The target is protein DDI1 homolog 2.

Target sequence: MGHHHHHHHHHHSSGHIEGRHMLLTVYCVRRDLSEVTFSLQVDADFELHNFRALCELESGIPAAESQIVYAERPLTDNHRSLASYGLKDGDVVILRQ

Starting binder: SINEKKLRVAQAGYRELERRAERVERRMTPGDFPLQEEHRSVLAQMGNFAFYMAKYRALIAAE

Backbone model:
């Protein structure tokens, strides 16, 4: 539950993710046109290929078969960070199979 | 279990970034700010995989 907060508590826990967190909503459309929505807490510096891997873990859609769409455009460069594409906390992406 | 498979995938992502961090560390010098930023970014991404590793470990323990 720390995605909206880059706040430091007085107790610094080693178990928490450090850095710039984003909570992204993933609107997932499967090959059979069924729809599911889930959330991922990610660092802004996360690279697209690593994001595809997390999407696969949560959706079951193989990373190699997934298309990620943001602002009506497919994201295609696996080595760019999510922030470099302009993703921000609270944004929605579409995950298509 | 499916959570064990998820854990192994998250661990693989973490380890690949760990190797990248080691390569960056061997090149780091004072004043090389782009390289210091790459190091910070790699460590942040490792933290992201570590978060999901902890999640999947907890789910496995609850099985």
């Amino acid at each position: 539950m720390g995605h909206h907060h880059h706040h430091h508590h007085h107790h610094h826990s080693s178990g928490h993710i450090e850095g710039r967190h984003m909570l992204l909503t993933v609107y997932c459309v499967r090959r059979d046109l069924s729809e599911v929505t889930f959330s991922l807490q990610v660092d802004a510096d996360f690279e697209l290929h690593n994001f595809r891997a997390l999407c696969e873990l949560e959706s079951g859609i193989p990373a190699a078969e997934s298309q990620i769409v943001y602002a009506e455009r497919p994201l295609t460069d696996n080595h760019r960070s999510l922030a470099s594409y302009g993703l921000k906390d609270g944004d929605v992406v579409i995950l298509r199979q | 279990s499916i959570n064990e498979k998820k854990l192994r995938v998250a661990q693989a992502g973490y380890r690949e970034l760990e190797r990248r961090a080691e390569r960056v560390e061997r090149r780091m010098t004072p004043g090389d700010f782009p390289l210091q930023e790459e190091h910070r970014s790699v460590l942040a991404q490792m933290g992201n995989f570590a978060f999901y590793m902890a999640k999947y470990r907890a789910l496995i323990a609850a099985e």

Every structure and every change in binding described here is a computed prediction, and none has been measured.

We begin with His39Phe and Asn48Thr in the binder's second helix, a candidate that should bind far more avidly than the starting design. Position 39 has no steady contact before or after. Asn48 hydrogen-bonds to the backbone of target Gln41 and Asp43, whereas Thr48 packs against target Phe46 and Leu54, a hydrophobic patch that may suit its methyl group. The binder shifts, adding hydrogen bonds from Glu16 to target Asn50 and from Ser41 to target Asp43. This becomes the working design.

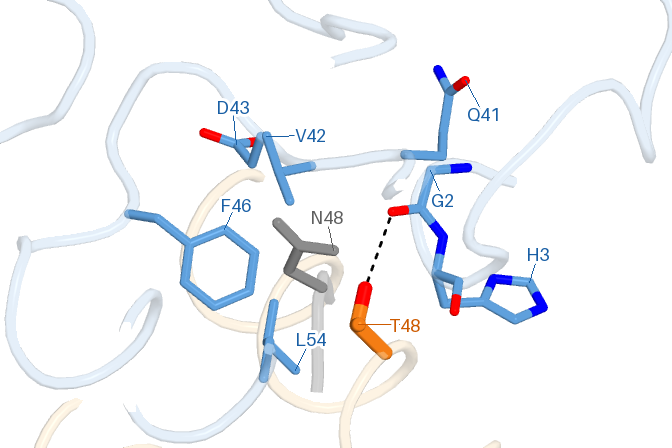
Asn48Thr near target Phe46 and Leu54, with the old side chain gray, the new one orange and target residues blue. Here and below, any dashes link polar atoms that lie close in one sampled model; the text follows the consensus of the predictions, so the two can differ.

My read on Leu17Ser with Tyr52His is a probable large loss in affinity. Leu17 only grazes target Asn50, but Tyr52 lies against target Leu54 and Leu57 and hydrogen-bonds to target Glu58. The candidate finds no reliable pose, perhaps because the smaller, more polar histidine covers those leucines poorly.

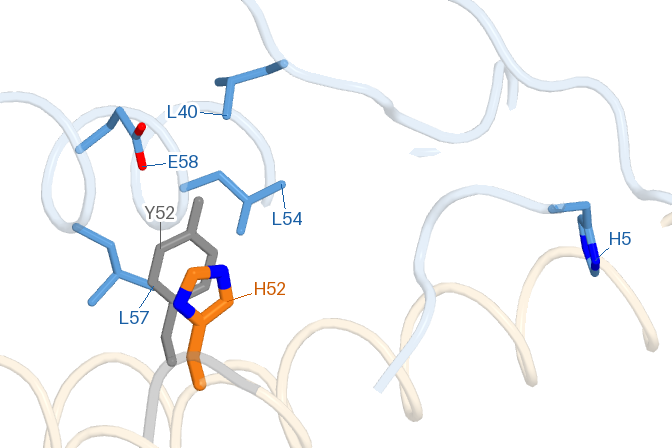
Tyr52His near target Leu54, Leu57 and Glu58.

Next come Ala10His and Ala44His, and the predicted call is sharply reduced binding. Ala10 rests on target Leu57, and Ala44 brushes target Asp43. The model cannot place this candidate with confidence, so either site may lack room for a ring.

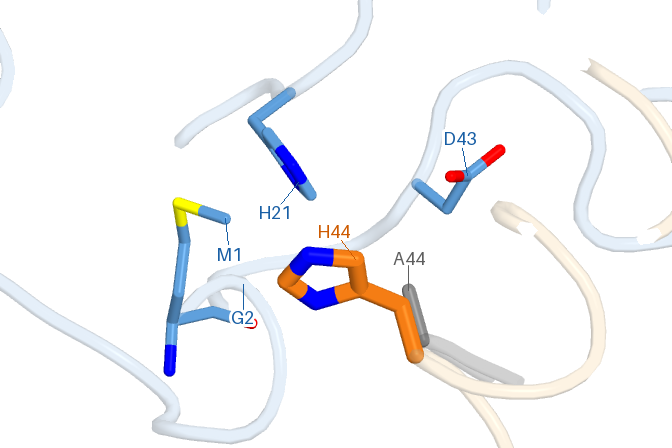
Ala44His near target Asp43, overlaid on the earlier pose.

With Gln45Phe and Phe49Tyr, the modelled binder appears to hold much less tightly. It adopts a different pose, in which Phe45 covers target Phe46, Asn50 and Leu54, all former partners of Phe49. Tyr49 keeps only target Leu54. The new ring may compete for that patch, or the added hydroxyl may resist burial.

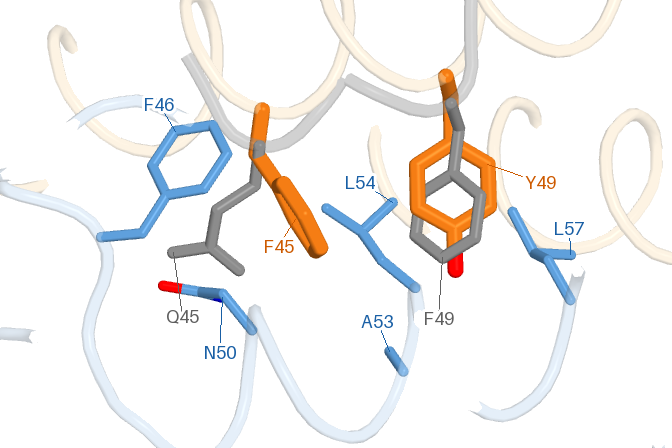
Phe49Tyr and Gln45Phe near target Phe46 and Leu54, with the old binder overlaid on the new pose.

Carrying Ala10Val and Thr48Asp, the binder is predicted to be badly impaired relative to the working design. As the pose shifts, Val10 barely reaches target Leu57. Asp48 leaves target Leu54 and hydrogen-bonds to the backbone of target Asp43. A negative charge beside both an aspartate and the ring of target Phe46 is plausibly costly.

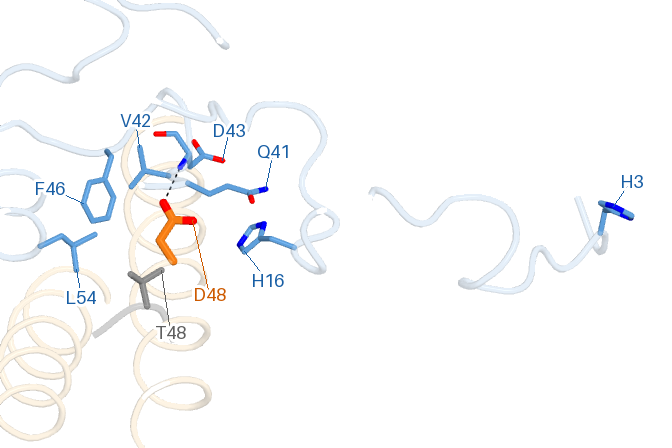
Thr48Asp near target Asp43, Phe46 and Leu54.

If Glu37Asp and Phe39His go ahead, we expect the working design to be roughly matched. Glu37 only skims target Ile17 and Arg20, and neither new residue makes steady contact. Since restoring His39 seems to cost little, Thr48 is the likelier source of the earlier gain. We keep the working design.

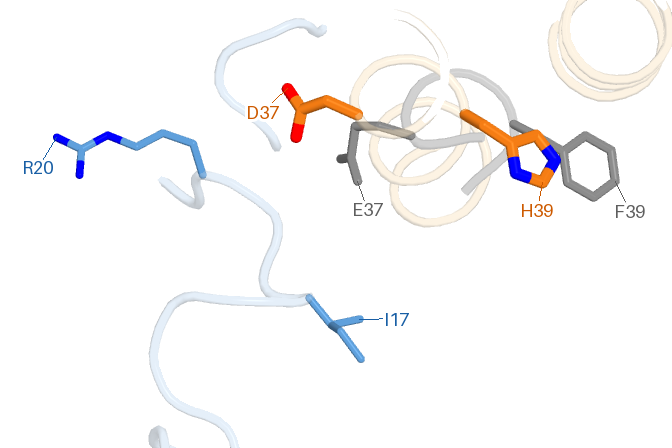
Glu37Asp and Phe39His, shown with target Ile17 and Arg20.

The Arg20Phe and Glu37Asp candidate should bind far less avidly than the working design. Binder Arg20 lightly touches target Glu47, while Phe20 finds no partner, and the shifted pose loses the hydrogen bonds to target Asn50 and Asp43. Asp37 has just been tolerated, so I suspect the removal of a positive charge near an acidic loop.

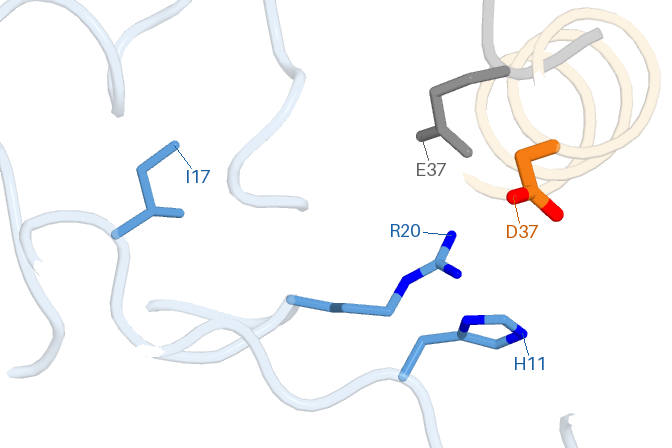
Glu37Asp, shown with target Ile17 and Arg20.

For Glu16Asp with Pro34Ala, my read is probably no real difference in predicted affinity. The shorter acid still hydrogen-bonds to target Asn50, and position 34 has no steady contact either way. Neither substitution is kept.

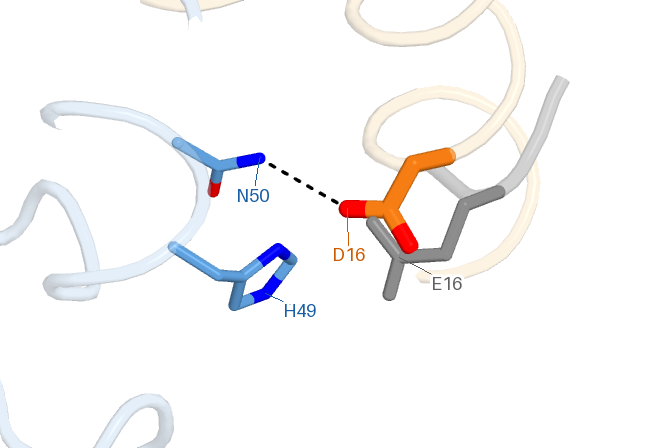
Glu16Asp near target His49 and Asn50.

Now we look at Ile2Glu and Glu22Arg, where the predicted call is enhanced binding. Both sit in the first helix. Glu2 just reaches target Gly60, where Ile2 had no steady contact, and position 22 has no partner before or after. The contacts do not explain the gain, but both substitutions enter the working design.

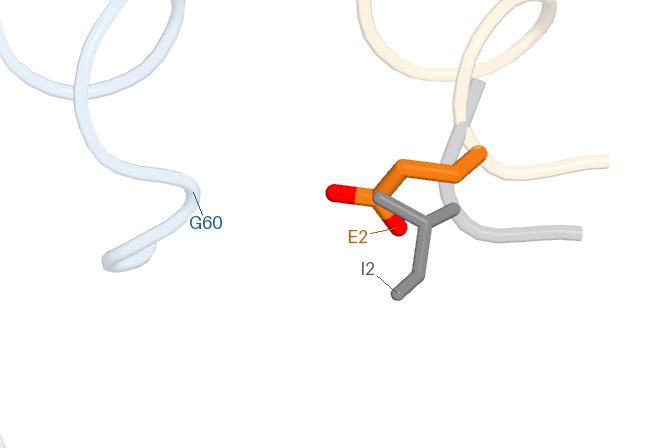
Ile2Glu near target Gly60.

With Glu37Leu and Ala44Lys, the binder appears to grip far less tightly in the model, and no dependable pose emerges. The original residues only brush target Arg20 and Asp43, respectively. Lysine might seem a natural partner for that aspartate, but both larger residues tried at 44 accompany heavy losses, which hints at limited space.

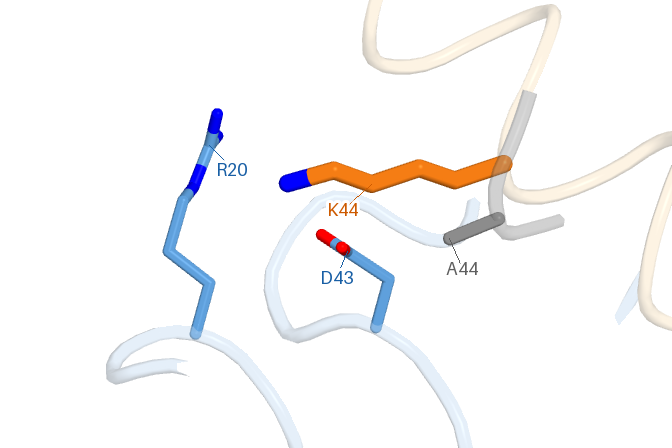
Ala44Lys near target Arg20 and Asp43.

A binder carrying Glu16Tyr and Arg20Met is predicted to be severely impaired. In the working design, Glu16 hydrogen-bonds to target Asn50, and Arg20 now forms a salt bridge with target Glu47. The candidate has no convincing pose, possibly because it disturbs both polar links from the first helix at once.

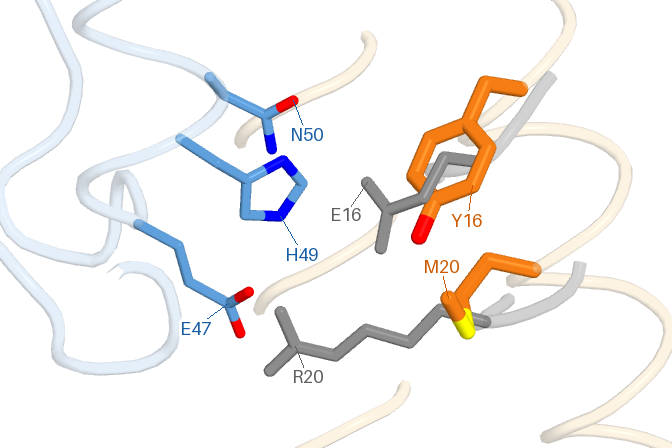
Glu16Tyr and Arg20Met near target Glu47 and Asn50.

If Arg20Pro and Phe51Leu go ahead, the working design is expected to be much the better binder. The salt bridge to target Glu47 disappears, as does Glu16's bond to target Asn50, and proline may also distort the helix. Leu51 loses Phe51's contact with target Met1, but that residue belongs to the histidine-tagged leader, so position 20 is my main suspect.

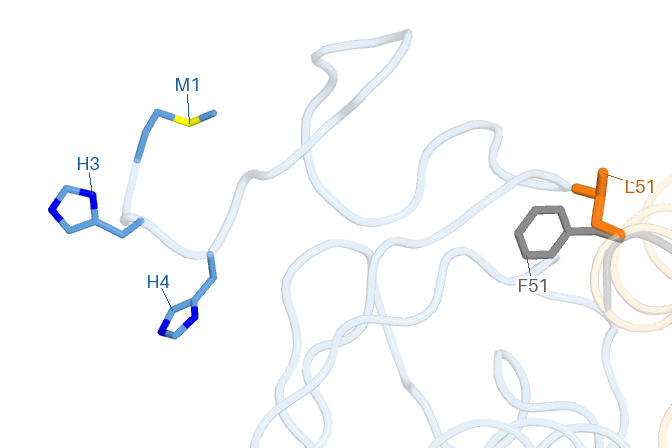
Phe51Leu near target Met1, His3 and His4.

The Val9Ala and Gln45Glu candidate should bind much less avidly than the working design. Val9 packs against target Ala53, Glu56 and Leu57, and Gln45 against target Asp43 and Phe46. With no trustworthy new pose, we can only infer that alanine offers too little surface, or that glutamate is repelled by the target's acidic stretch.

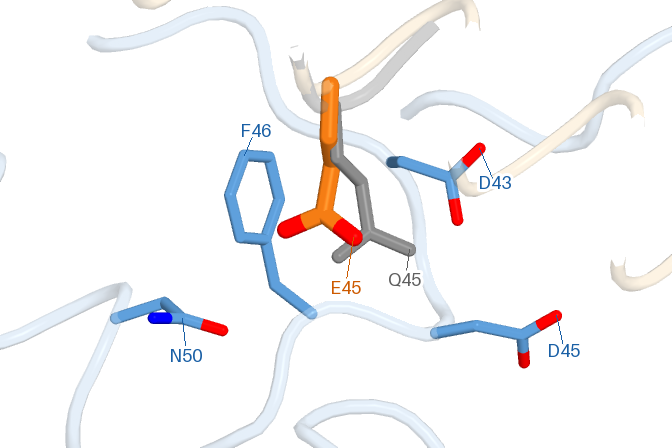
Gln45Glu near target Asp43, Asp45 and Phe46, overlaid on the earlier pose.

Here is my read on Ala10Val with Glu37Asp: probably a gain in affinity. Val10 only lightly touches target Leu54 and Leu57, and Asp37 has no steady contact, but the binder resettles. Arg40 forms a salt bridge with target Asp45, Ser41 packs against that residue, and Gln45 hydrogen-bonds to its backbone. These links may outweigh the lost bond from Glu16 to target Asn50. Both substitutions have appeared in weaker candidates, so their value seems to depend on context. The pair joins the working design.

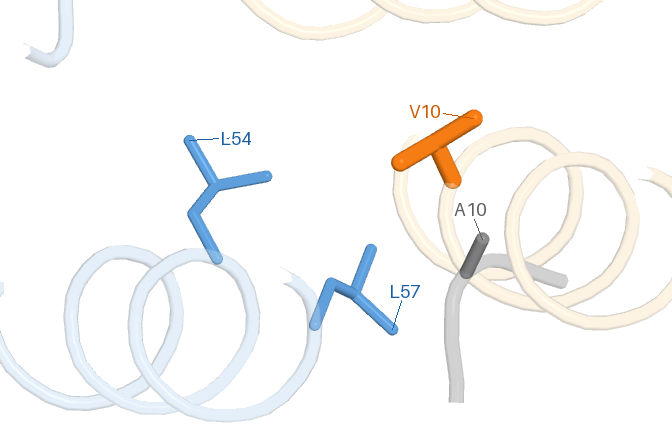
Ala10Val near target Leu54 and Leu57.

We turn to Leu17Asn and Tyr56Leu, and the prediction is greatly reduced binding. Asn17 makes a hydrogen bond to target Asn50, which Leu17 only grazes. However, Leu56 keeps neither Tyr56's packing on target Leu57 nor its bond to target Glu58, and the shifted pose breaks Lys55's salt bridge to that glutamate. One new bond apparently cannot repay those losses.

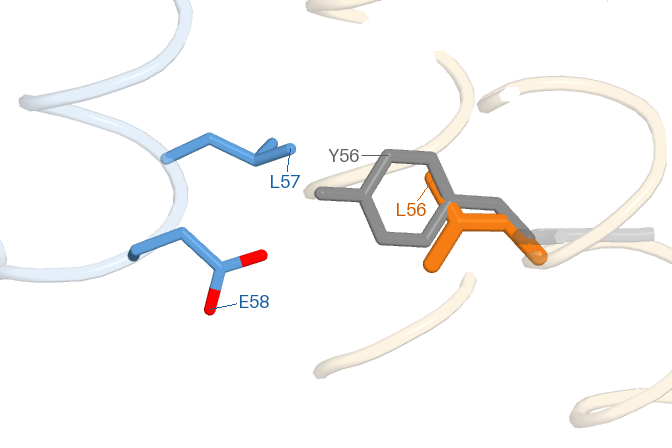
Tyr56Leu near target Leu57 and Glu58.

With Leu17Ala and Ala50His, the computed complex appears far less tight. Neither new residue steadily touches the target, yet Lys6 loses its bond to the backbone of target Leu57, and Arg40 its salt bridge to target Asp45. The cause may be indirect, perhaps a change in how the binder's helices pack together.

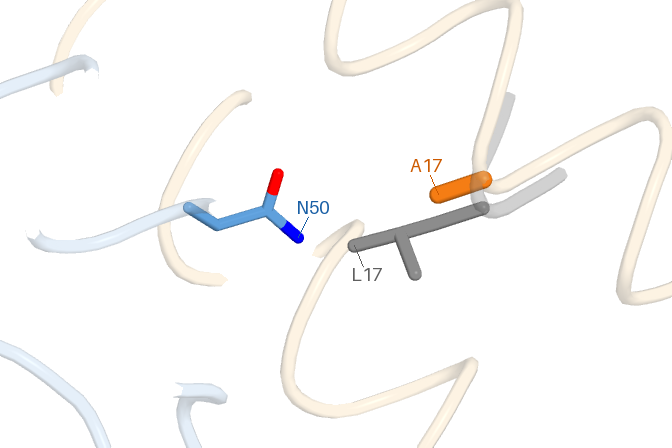
Leu17Ala near target Asn50.

Carrying Gln45Asn and Tyr52Leu, the binder is predicted to be greatly impaired, and its pose is uncertain. Gln45 hydrogen-bonds to the backbone of target Asp45 and Glu47, which a shorter amide may not reach. Tyr52 now packs on target Leu40 and Leu54 and bonds to the backbone of target Gln41. Leucine keeps the hydrophobic character but has no hydroxyl to offer.

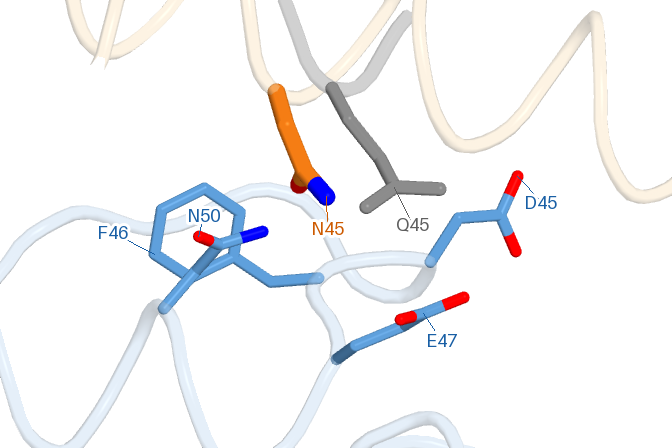
Gln45Asn near target Asp45, Phe46 and Glu47.

If Ser41Gln and Phe49Asp go ahead, the working design should remain the better binder by a wide margin. Ser41 hydrogen-bonds to target Asp45, and Phe49 covers target Phe46, Asn50 and Leu54. The candidate does not settle reliably. Putting a charge on that largely hydrophobic patch is a likely cause, though the longer Gln41 may contribute.

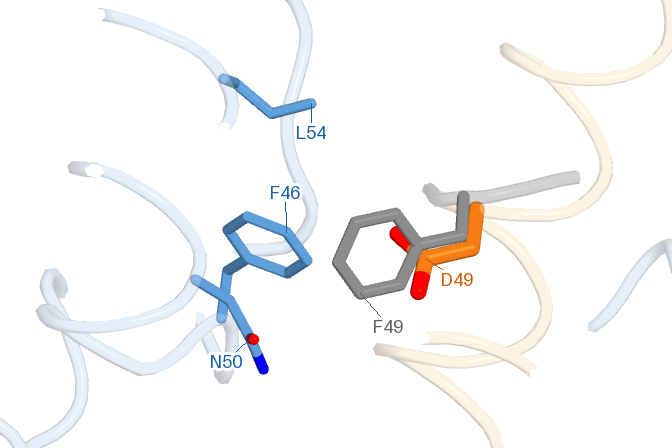
Phe49Asp near target Phe46, Asn50 and Leu54, overlaid on the earlier pose.

The Val9Ile and Tyr56Asn candidate should bind far less avidly than the working design. Asn56 retains tyrosine's contacts with target Leu57 and Glu58, while Ile9 moves from target Leu57 to Ala53. The shift costs Lys6 its backbone bond and Arg40 its salt bridge, suggesting that a change in size at one end can loosen the other.

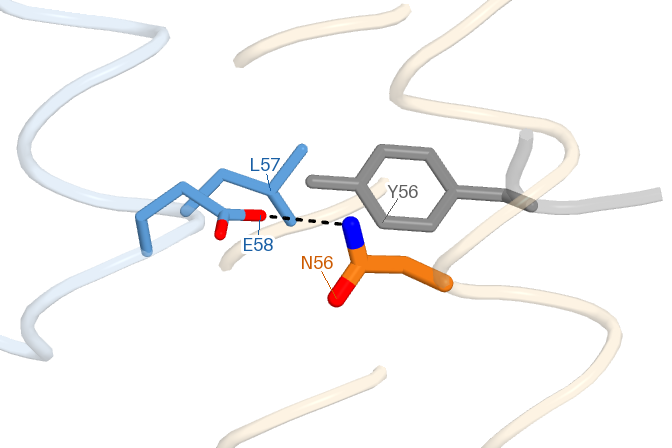
Tyr56Asn near target Leu57 and Glu58.

The best design overall therefore carries Ile2Glu, Ala10Val, Glu22Arg, Glu37Asp, His39Phe and Asn48Thr. It has a confidently modelled interface and is predicted to bind far better than the starting binder.

Best design: SENEKKLRVVQAGYRELERRARRVERRMTPGDFPLQDEFRSVLAQMGTFAFYMAKYRALIAAE

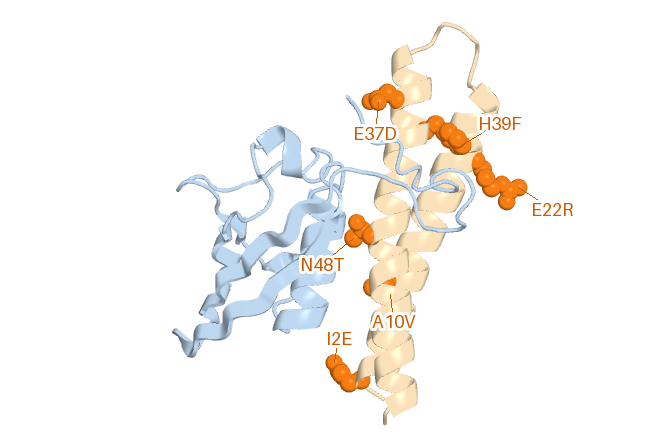
The whole complex, with the target pale blue, the binder pale orange and the substituted side chains as orange spheres.

So what does this target want? Substitutions come in pairs here, so single-position lessons are inferences. The predictions favor hydrophobic cover for target Leu40, Phe46, Leu54 and Leu57, supplied by binder Val9, Thr48, Phe49, Tyr52 and Tyr56. The tyrosines also provide hydrogen bonds, to the backbone of target Gln41 and to target Glu58.

Around that core, they favor positive charges facing the target's acids: binder Arg20 to target Glu47, Arg40 to target Asp45, and Lys55 to target Glu58. Binder Ser41 and Gln45 add neutral hydrogen bonds to the acidic loop, and Lys6 bonds to the backbone of target Leu57.

Within the binder, the predictions favor keeping positions 10 and 44 compact and retaining Leu17, despite its slight contact. They argue against acids at 45, 48 or 49, against removing Arg20, and against trading the aromatic rings at 49, 52 and 56 for smaller side chains.